Scientist: The target is a Flavobacterium beta-lactamase-inhibitor-like PepSY-like domain-containing protein: MKKKNLLLAILFSLTLSVGATTYESTVLPVIEGKQEKEYRKIDVSQVPADVLKSISAKYAGYSLTEAFVSEDAEYKVALLKEGNKVTAFYKATGEFIKEA

The starting binder is a nanobody: QLQLVESGGGLVQAGGSLRLSCTASGRAFLMGWFRQGPGKEREFVALIRASSGITYYADSVKGRFTISRDNAKNTLYLQMNSLKSEDTAVYYCAAIEKDKARNILFFYWGKGTRVTVSS

Predicted starting complex, target first:
């Protein structure tokens, strides 16, 4: 089982995402003292409207199949379009963090 | 598949008003408006939650634009007042539908209606 670090893109420009390749995450706890963020699964209707509007703008034509939230209210969403899978991360405010 | 049909776009002078309409072929969880100006990325304008009527606006349009919905007709409106040249864009109706049988959200778009604001 491979452990993957989340990328935190706090100050990226509005030209969002350069198409960074994502890794599927199956997560184990901290390596070398670095702490990885824990996410719990939520109903897709619990995703804030601010996040849904940002997803709508960036991922036209996708469906949202799974949603997760961290303790600090960051959202991890699984998106699907015609077999293409994308995992995206947003702050509760709708700010795009990264595509994984 | 949810169908969205926009209307009401056109040419208007700065300071003027325009009302956009969007008719949906079915029920949506959230409905809203996005726009894309020349050479720009698509941006959020306004959103309304179908059940509660709670509204959300981009800062650039607050106080000038009003989103509303006629639930009986499945029709969404955008009243645009005090229009500025930077409001020139193709305006897209958008909808988020929740699948009854599954815990999945689907995102749909209309073909868009053009708004041109002349100085």
């Amino acid at each position: 089982m491979k452990k993957k670090n989340l990328l935190l893109a706090i100050l990226f420009s509005l030209t969002l995402s350069v198409g960074a390749t994502t890794y599927e995450s199956t997560v184990l706890p901290v390596i070398e003292g670095k702490q990885e963020k824990e996410y719990r699964k939520i109903d897709v209707s619990q995703v804030p409207a601010d996040v849904l509007k940002s997803i709508s703008a960036k991922y036209a034509g996708y469906s949202l199949t799974e949603a997760f939230v961290s303790e600090d209210a960051e959202y991890k969403v699984a998106l699907l379009k015609e077999g293409n899978k994308v995992t995206a991360f947003y702050k509760a405010t709708g700010e795009f963090i990264k595509e994984a | 598949q949810l169908q969205l049909v926009e209307s009401g776009g056109g040419l208007v002078q700065a300071g003027g008003s325009l009302r956009l309409s969007c008719t949906a072929s079915g029920r949506a969880f959230l409905m809203g408006w996005f726009r894309q100006g020349p050479g720009k990325e698509r941006e959020f304008v306004a959103l309304i939650r179908a059940s509660s009527g709670i509204t959300y606006y981009a800062d650039s349009v607050k106080g000038r634009f009003t989103i509303s919905r006629d639930n009986a007709k499945n029709t969404l409106y955008l009243q645009m007042n005090s229009l500025k040249s930077e409001d020139t864009a193709v305006y897209y109706c958008a909808a988020i539908e929740k699948d009854k049988a599954r815990n999945i959200l689907f995102f749909y778009w209309g073909k868009g209606t053009r708004v041109t604001v002349s100085s």

Where do they meet?

Colleague: Mainly along the target's helical residues from Val44 to Ala57 and its strand from Gly61 to Thr65. Numbering is sequential along each chain, with no antibody scheme. All structures and outcomes here are computed predictions, not measurements.

Scientist: Binder Leu30 only grazes target Leu52. What does L30Y do to binding?

Colleague: It greatly strengthens predicted binding and becomes the current lead, on which the next step builds. Tyr30 rests against target Ala49 and Leu52, probably filling space leucine leaves open. Binder Phe107 also gains a backbone hydrogen bond to target Gly61.

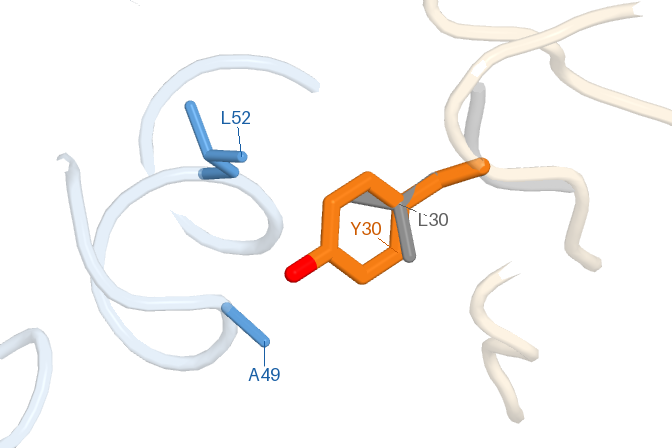
L30Y beside target Ala49 and Leu52, with the old side chain gray, the new one orange and target residues blue. The close-ups each come from a single predicted structure, whose polar contacts are dashed; only those that persist from model to model count as bonds in the text.

Scientist: Binder Phe107 touches target Leu52, Ile55, Ser56 and Leu64, and pairs backbones with Gly61 and Tyr62. How does F107P compare with the current lead?

Colleague: Its predicted affinity falls far short, and no reliable bound arrangement emerges. Proline lacks an amide hydrogen and constrains the backbone, which may distort this loop.

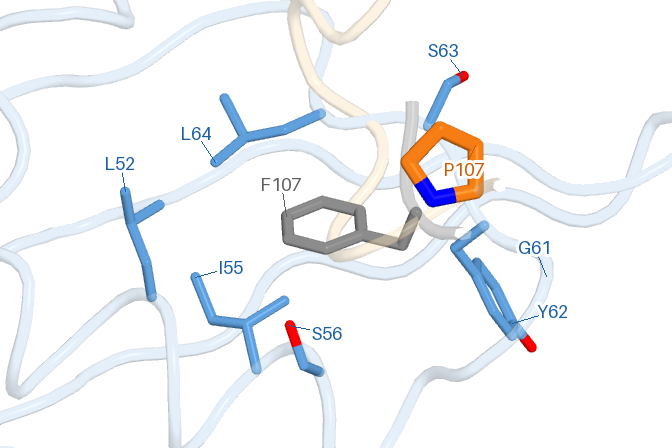
F107P laid onto the earlier design's pose, near target Ile55, Gly61 and Tyr62.

Scientist: Explain how F107G, removing that same ring, changes binding.

Colleague: It sharply erodes predicted binding, leaving the binder's placement uncertain. Having no side chain probably costs packing and loosens the loop.

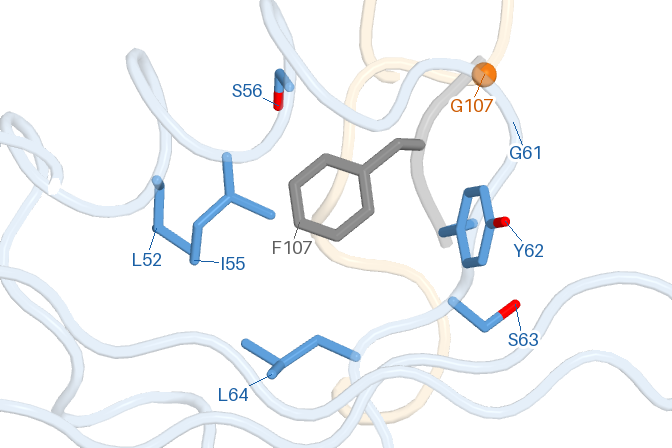
F107G with target Leu52, Ile55, Ser56 and Leu64.

Scientist: Binder Lys98 forms a salt bridge with target Asp43 and touches Ser45. What does K98Y do?

Colleague: It strengthens modelled binding and joins L30Y in the current lead. Tyr98 hydrogen-bonds to target Asp43 and lies against Val44 and Ser45. The broader packing seems to outweigh the lost charge pair.

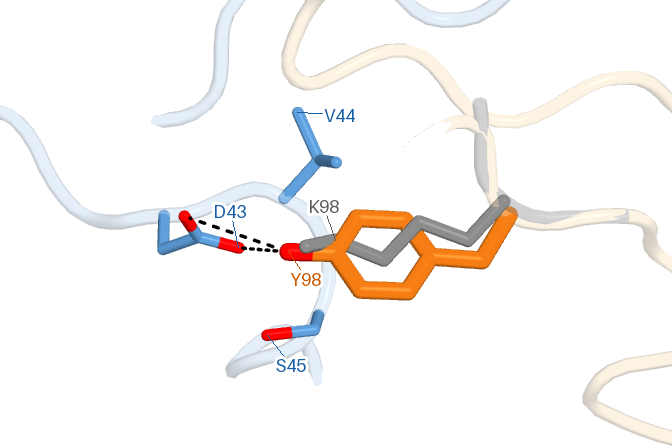
K98Y with target Asp43, Val44 and Ser45.

Scientist: Binder Leu105 nestles among target Val44, Leu52 and Leu64, pairing backbones with Leu64. How does L105N compare?

Colleague: It falls far below the current lead in predicted affinity, with no dependable placement. A polar amide probably suits those hydrophobic neighbors poorly.

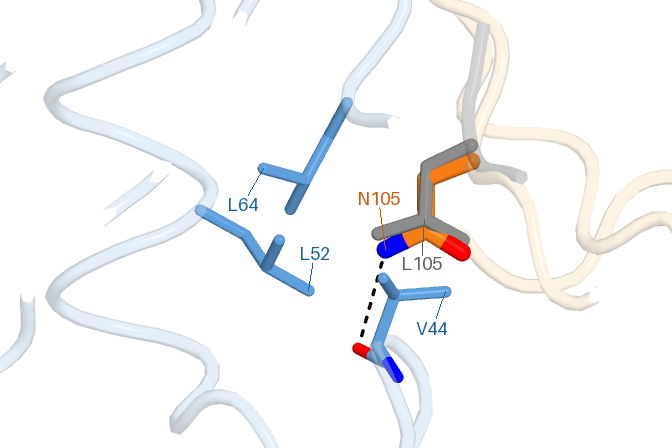
L105N with target Val44, Leu52 and Leu64.

Scientist: Binder Phe107 still spans the target's helix and strand. How does F107T change binding?

Colleague: It leaves predicted binding about as is, so phenylalanine stays. Thr107 touches and hydrogen-bonds to target Ser56 but loses the other contacts, backbone bonds included. Binder Ile96 and Trp109 lose target Leu52 and Ala60, respectively. Binder Phe106 gains packing against target Gly61 and Tyr62, which may help compensate.

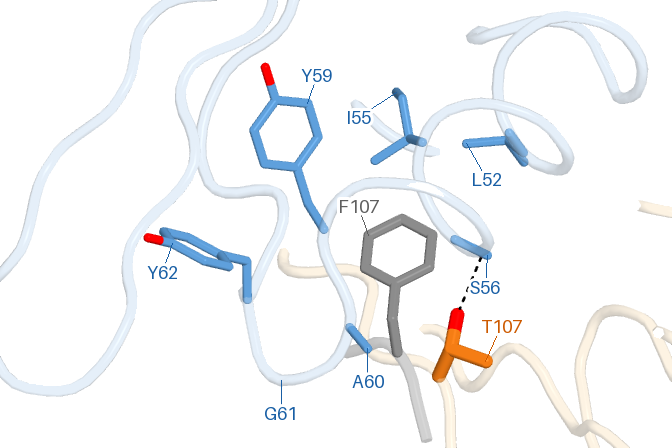
F107T with target Ile55, Ser56, Gly61 and Tyr62.

Scientist: Binder Ala94 just brushes target Ser56. What does A94N do?

Colleague: Nothing notable; predicted binding holds steady, and alanine stays. Asn94 is equally peripheral, which may be why. Binder Phe107 loses its backbone bond to target Tyr62 without evident cost.

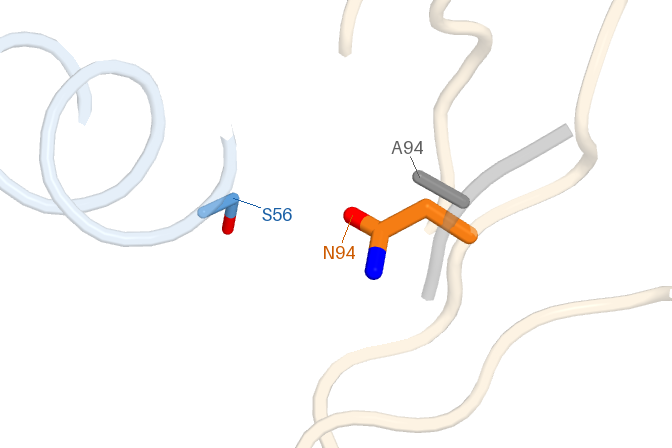
A94N with target Ser56.

Scientist: Back at binder Leu105, among target Val44, Leu52 and Leu64, how does L105D compare with the current lead?

Colleague: Its computed affinity is far lower, and no convincing complex forms. Burying a carboxylate there would likely strip away its water without supplying a charge partner.

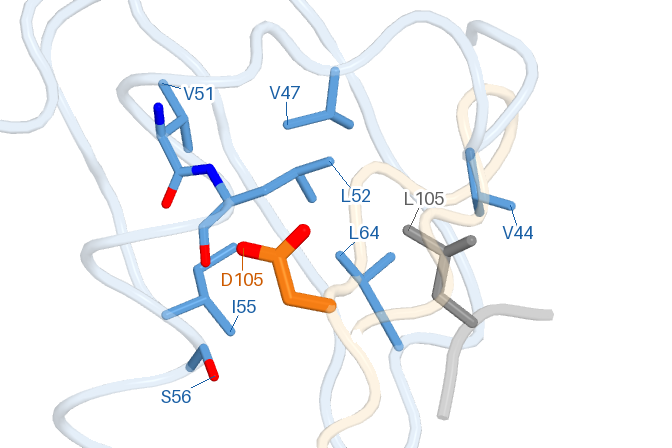
L105D laid onto the earlier design's pose, near target Val44, Leu52 and Leu64.

Scientist: Explain the effect of F107L, replacing the ring against target Leu52, Ile55, Ser56 and Leu64.

Colleague: Expected binding stays about the same, and the change is not kept. Leu107 contacts target Ile55 and Tyr62 and retains both backbone bonds, so an aromatic ring appears unnecessary.

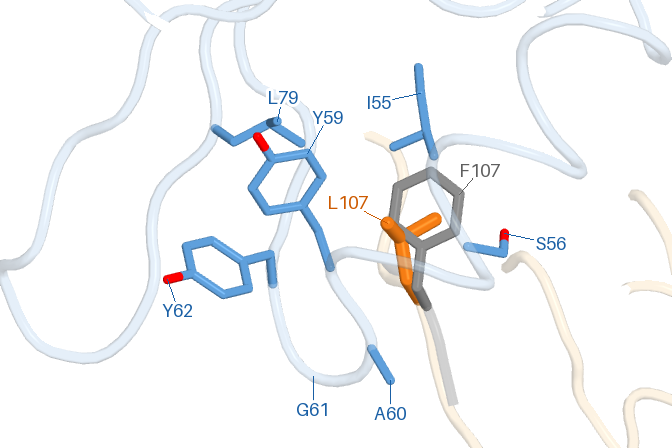
F107L with target Ile55, Gly61 and Tyr62.

Scientist: Binder Phe106 leans on target Ser63. What does F106Q do?

Colleague: Modelled binding holds steady, and phenylalanine remains. Gln106 only skims target Tyr62 and Ser63, suggesting that the ring's contact contributes little.

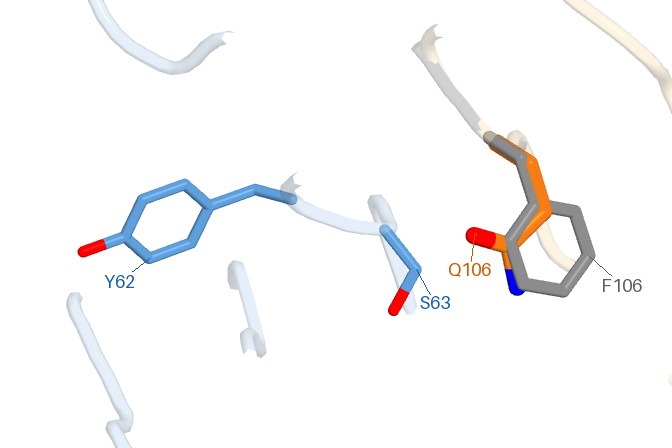
F106Q with target Tyr62 and Ser63.

Scientist: L105Y puts a ring where leucine meets target Val44, Leu52 and Leu64. How does it compare?

Colleague: It falls short of the current lead in predicted affinity. Tyr105 keeps those contacts and the backbone bond, and adds target Ser45. However, binder Phe29 loses that serine, and binder Tyr98 loses its hydrogen bond to target Asp43. The extra bulk may displace its neighbors.

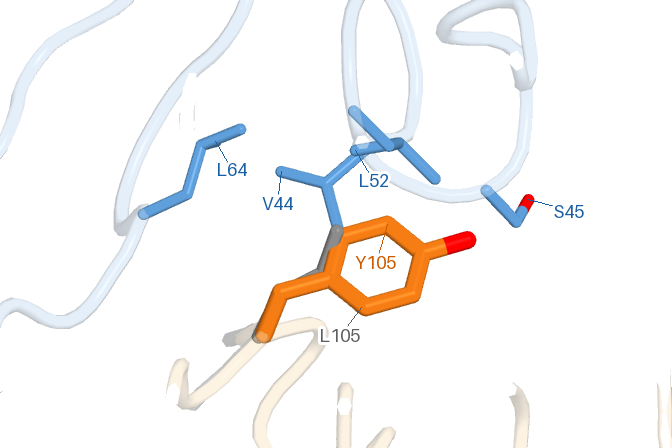
L105Y with target Val44, Ser45, Leu52 and Leu64.

Scientist: How does L105I change binding at that same hydrophobic patch?

Colleague: It leaves predicted binding essentially as is, so leucine stays. Ile105 makes the same contacts, while binder Phe29 gains target Leu52. Similar size and hydrophobicity probably explain the tolerance.

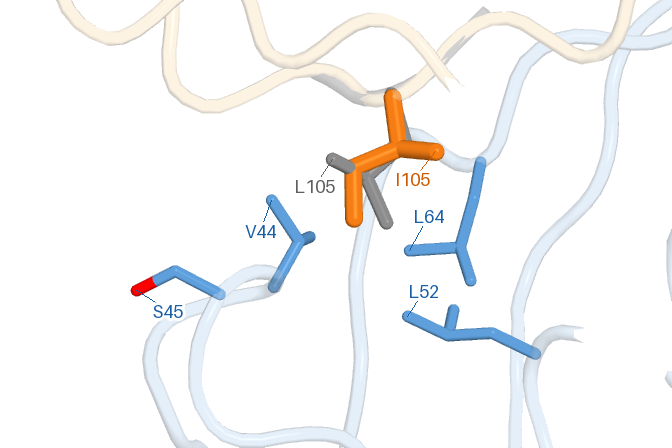
L105I with target Val44, Leu52 and Leu64.

Scientist: Binder Phe29 sits against target Ser45. What does F29Y do?

Colleague: Nothing notable to computed binding, and it is set aside. Tyr29 exchanges packing for a hydrogen bond to that serine's backbone, apparently an even trade.

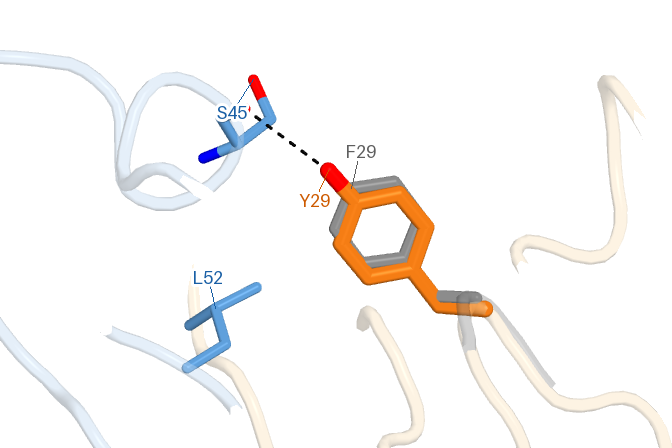
F29Y with target Ser45 and Leu52.

Scientist: Binder Asn103 touches target Asp43 and Val44, hydrogen-bonding to the valine's backbone. How does N103D compare?

Colleague: It closely matches the current lead in predicted affinity, without replacing it. Asp103 keeps those contacts but brings a like charge near target Asp43, which loses its hydrogen bond with binder Tyr98. The contacts do not explain why this costs so little.

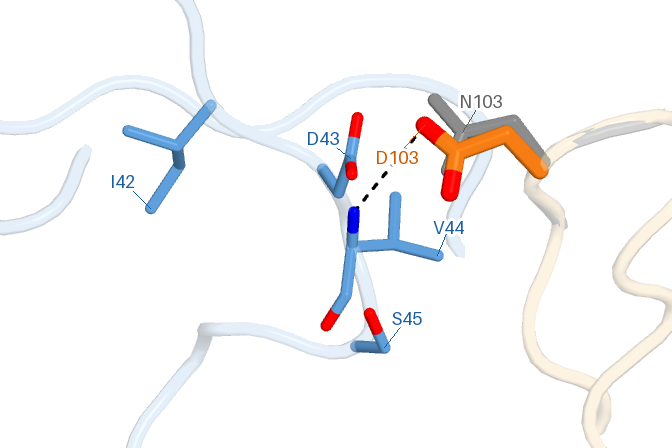
N103D with target Asp43 and Val44.

Scientist: Binder Tyr30 covers target Ala49 and Leu52. Explain how Y30W changes binding.

Colleague: It erodes predicted binding, so tyrosine stays. Trp30 reaches both residues, but binder Leu105 loses contact with target Leu52. The larger ring may crowd their shared patch.

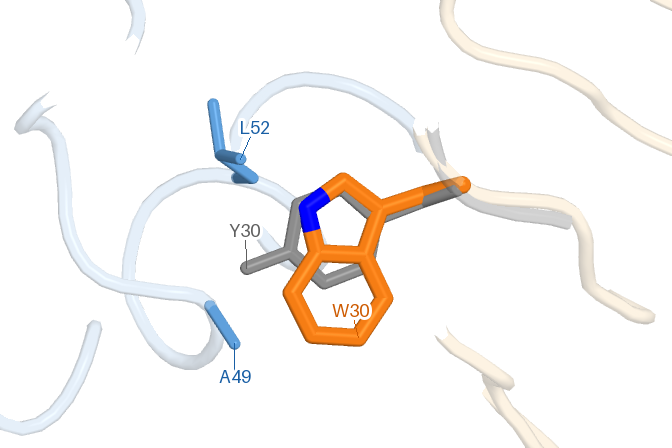
Y30W with target Ala49 and Leu52.

Scientist: Binder Ile104 contacts target Thr65. What does I104V do?

Colleague: Expected binding holds steady, and isoleucine remains. Val104 still reaches that threonine, so the extra carbon seems dispensable.

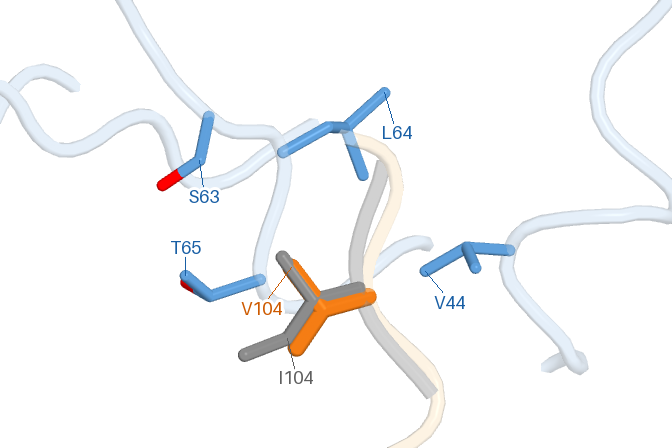
I104V with target Ser63, Leu64 and Thr65.

Scientist: L105H replaces the leucine against target Val44, Leu52 and Leu64. How does it compare?

Colleague: It falls far short of the current lead in predicted affinity, with no trustworthy bound position. Histidine's polar ring probably finds too few hydrogen-bond partners in this patch.

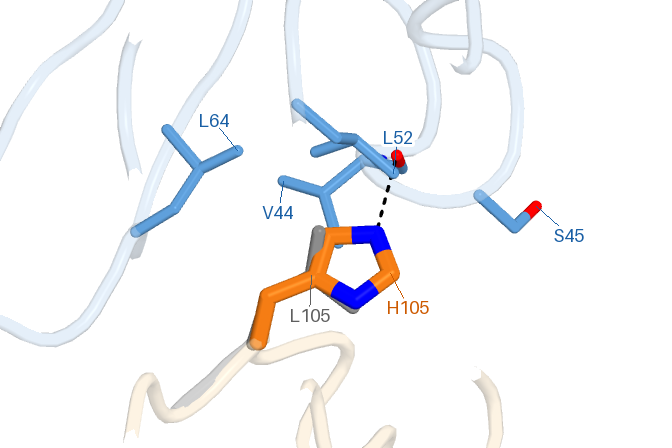
L105H with target Val44, Ser45, Leu52 and Leu64.

Scientist: Which design ranks highest overall?

Colleague: The one carrying L30Y and K98Y, predicted to bind far better than the start: QLQLVESGGGLVQAGGSLRLSCTASGRAFYMGWFRQGPGKEREFVALIRASSGITYYADSVKGRFTISRDNAKNTLYLQMNSLKSEDTAVYYCAAIEYDKARNILFFYWGKGTRVTVSS

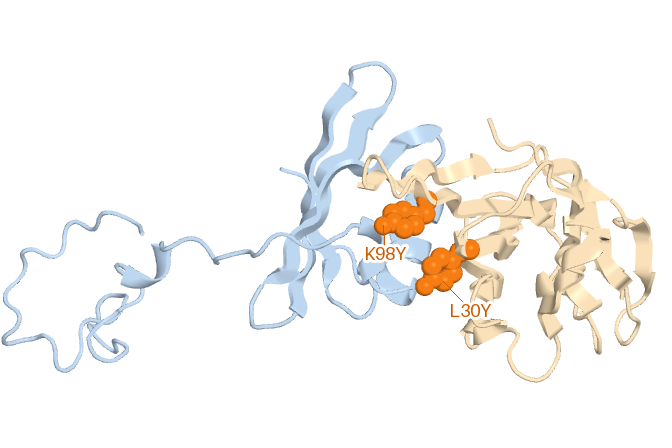
The final complex, with the target pale blue, the binder pale orange and the L30Y and K98Y side chains as orange spheres.

Scientist: What does this target want from a binder?

Colleague: The predictions favor well-fitted hydrophobic cover over target Val44, Leu52 and Leu64. At binder position 105, that means leucine or isoleucine. Tyrosine does worse, and asparagine, aspartate and histidine do far worse.

They favor tyrosine at binder position 30, against target Ala49 and Leu52, where leucine seems too small and tryptophan too large. Tyrosine also beats lysine at binder position 98, combining packing with a hydrogen bond to target Asp43.

Binder position 107 accepts phenylalanine, leucine or threonine through differing contacts. Avoid glycine and proline there, though both appear only in designs without K98Y. Binder positions 29, 94, 103, 104 and 106 each tolerate the one alternative tried, with no predicted gain.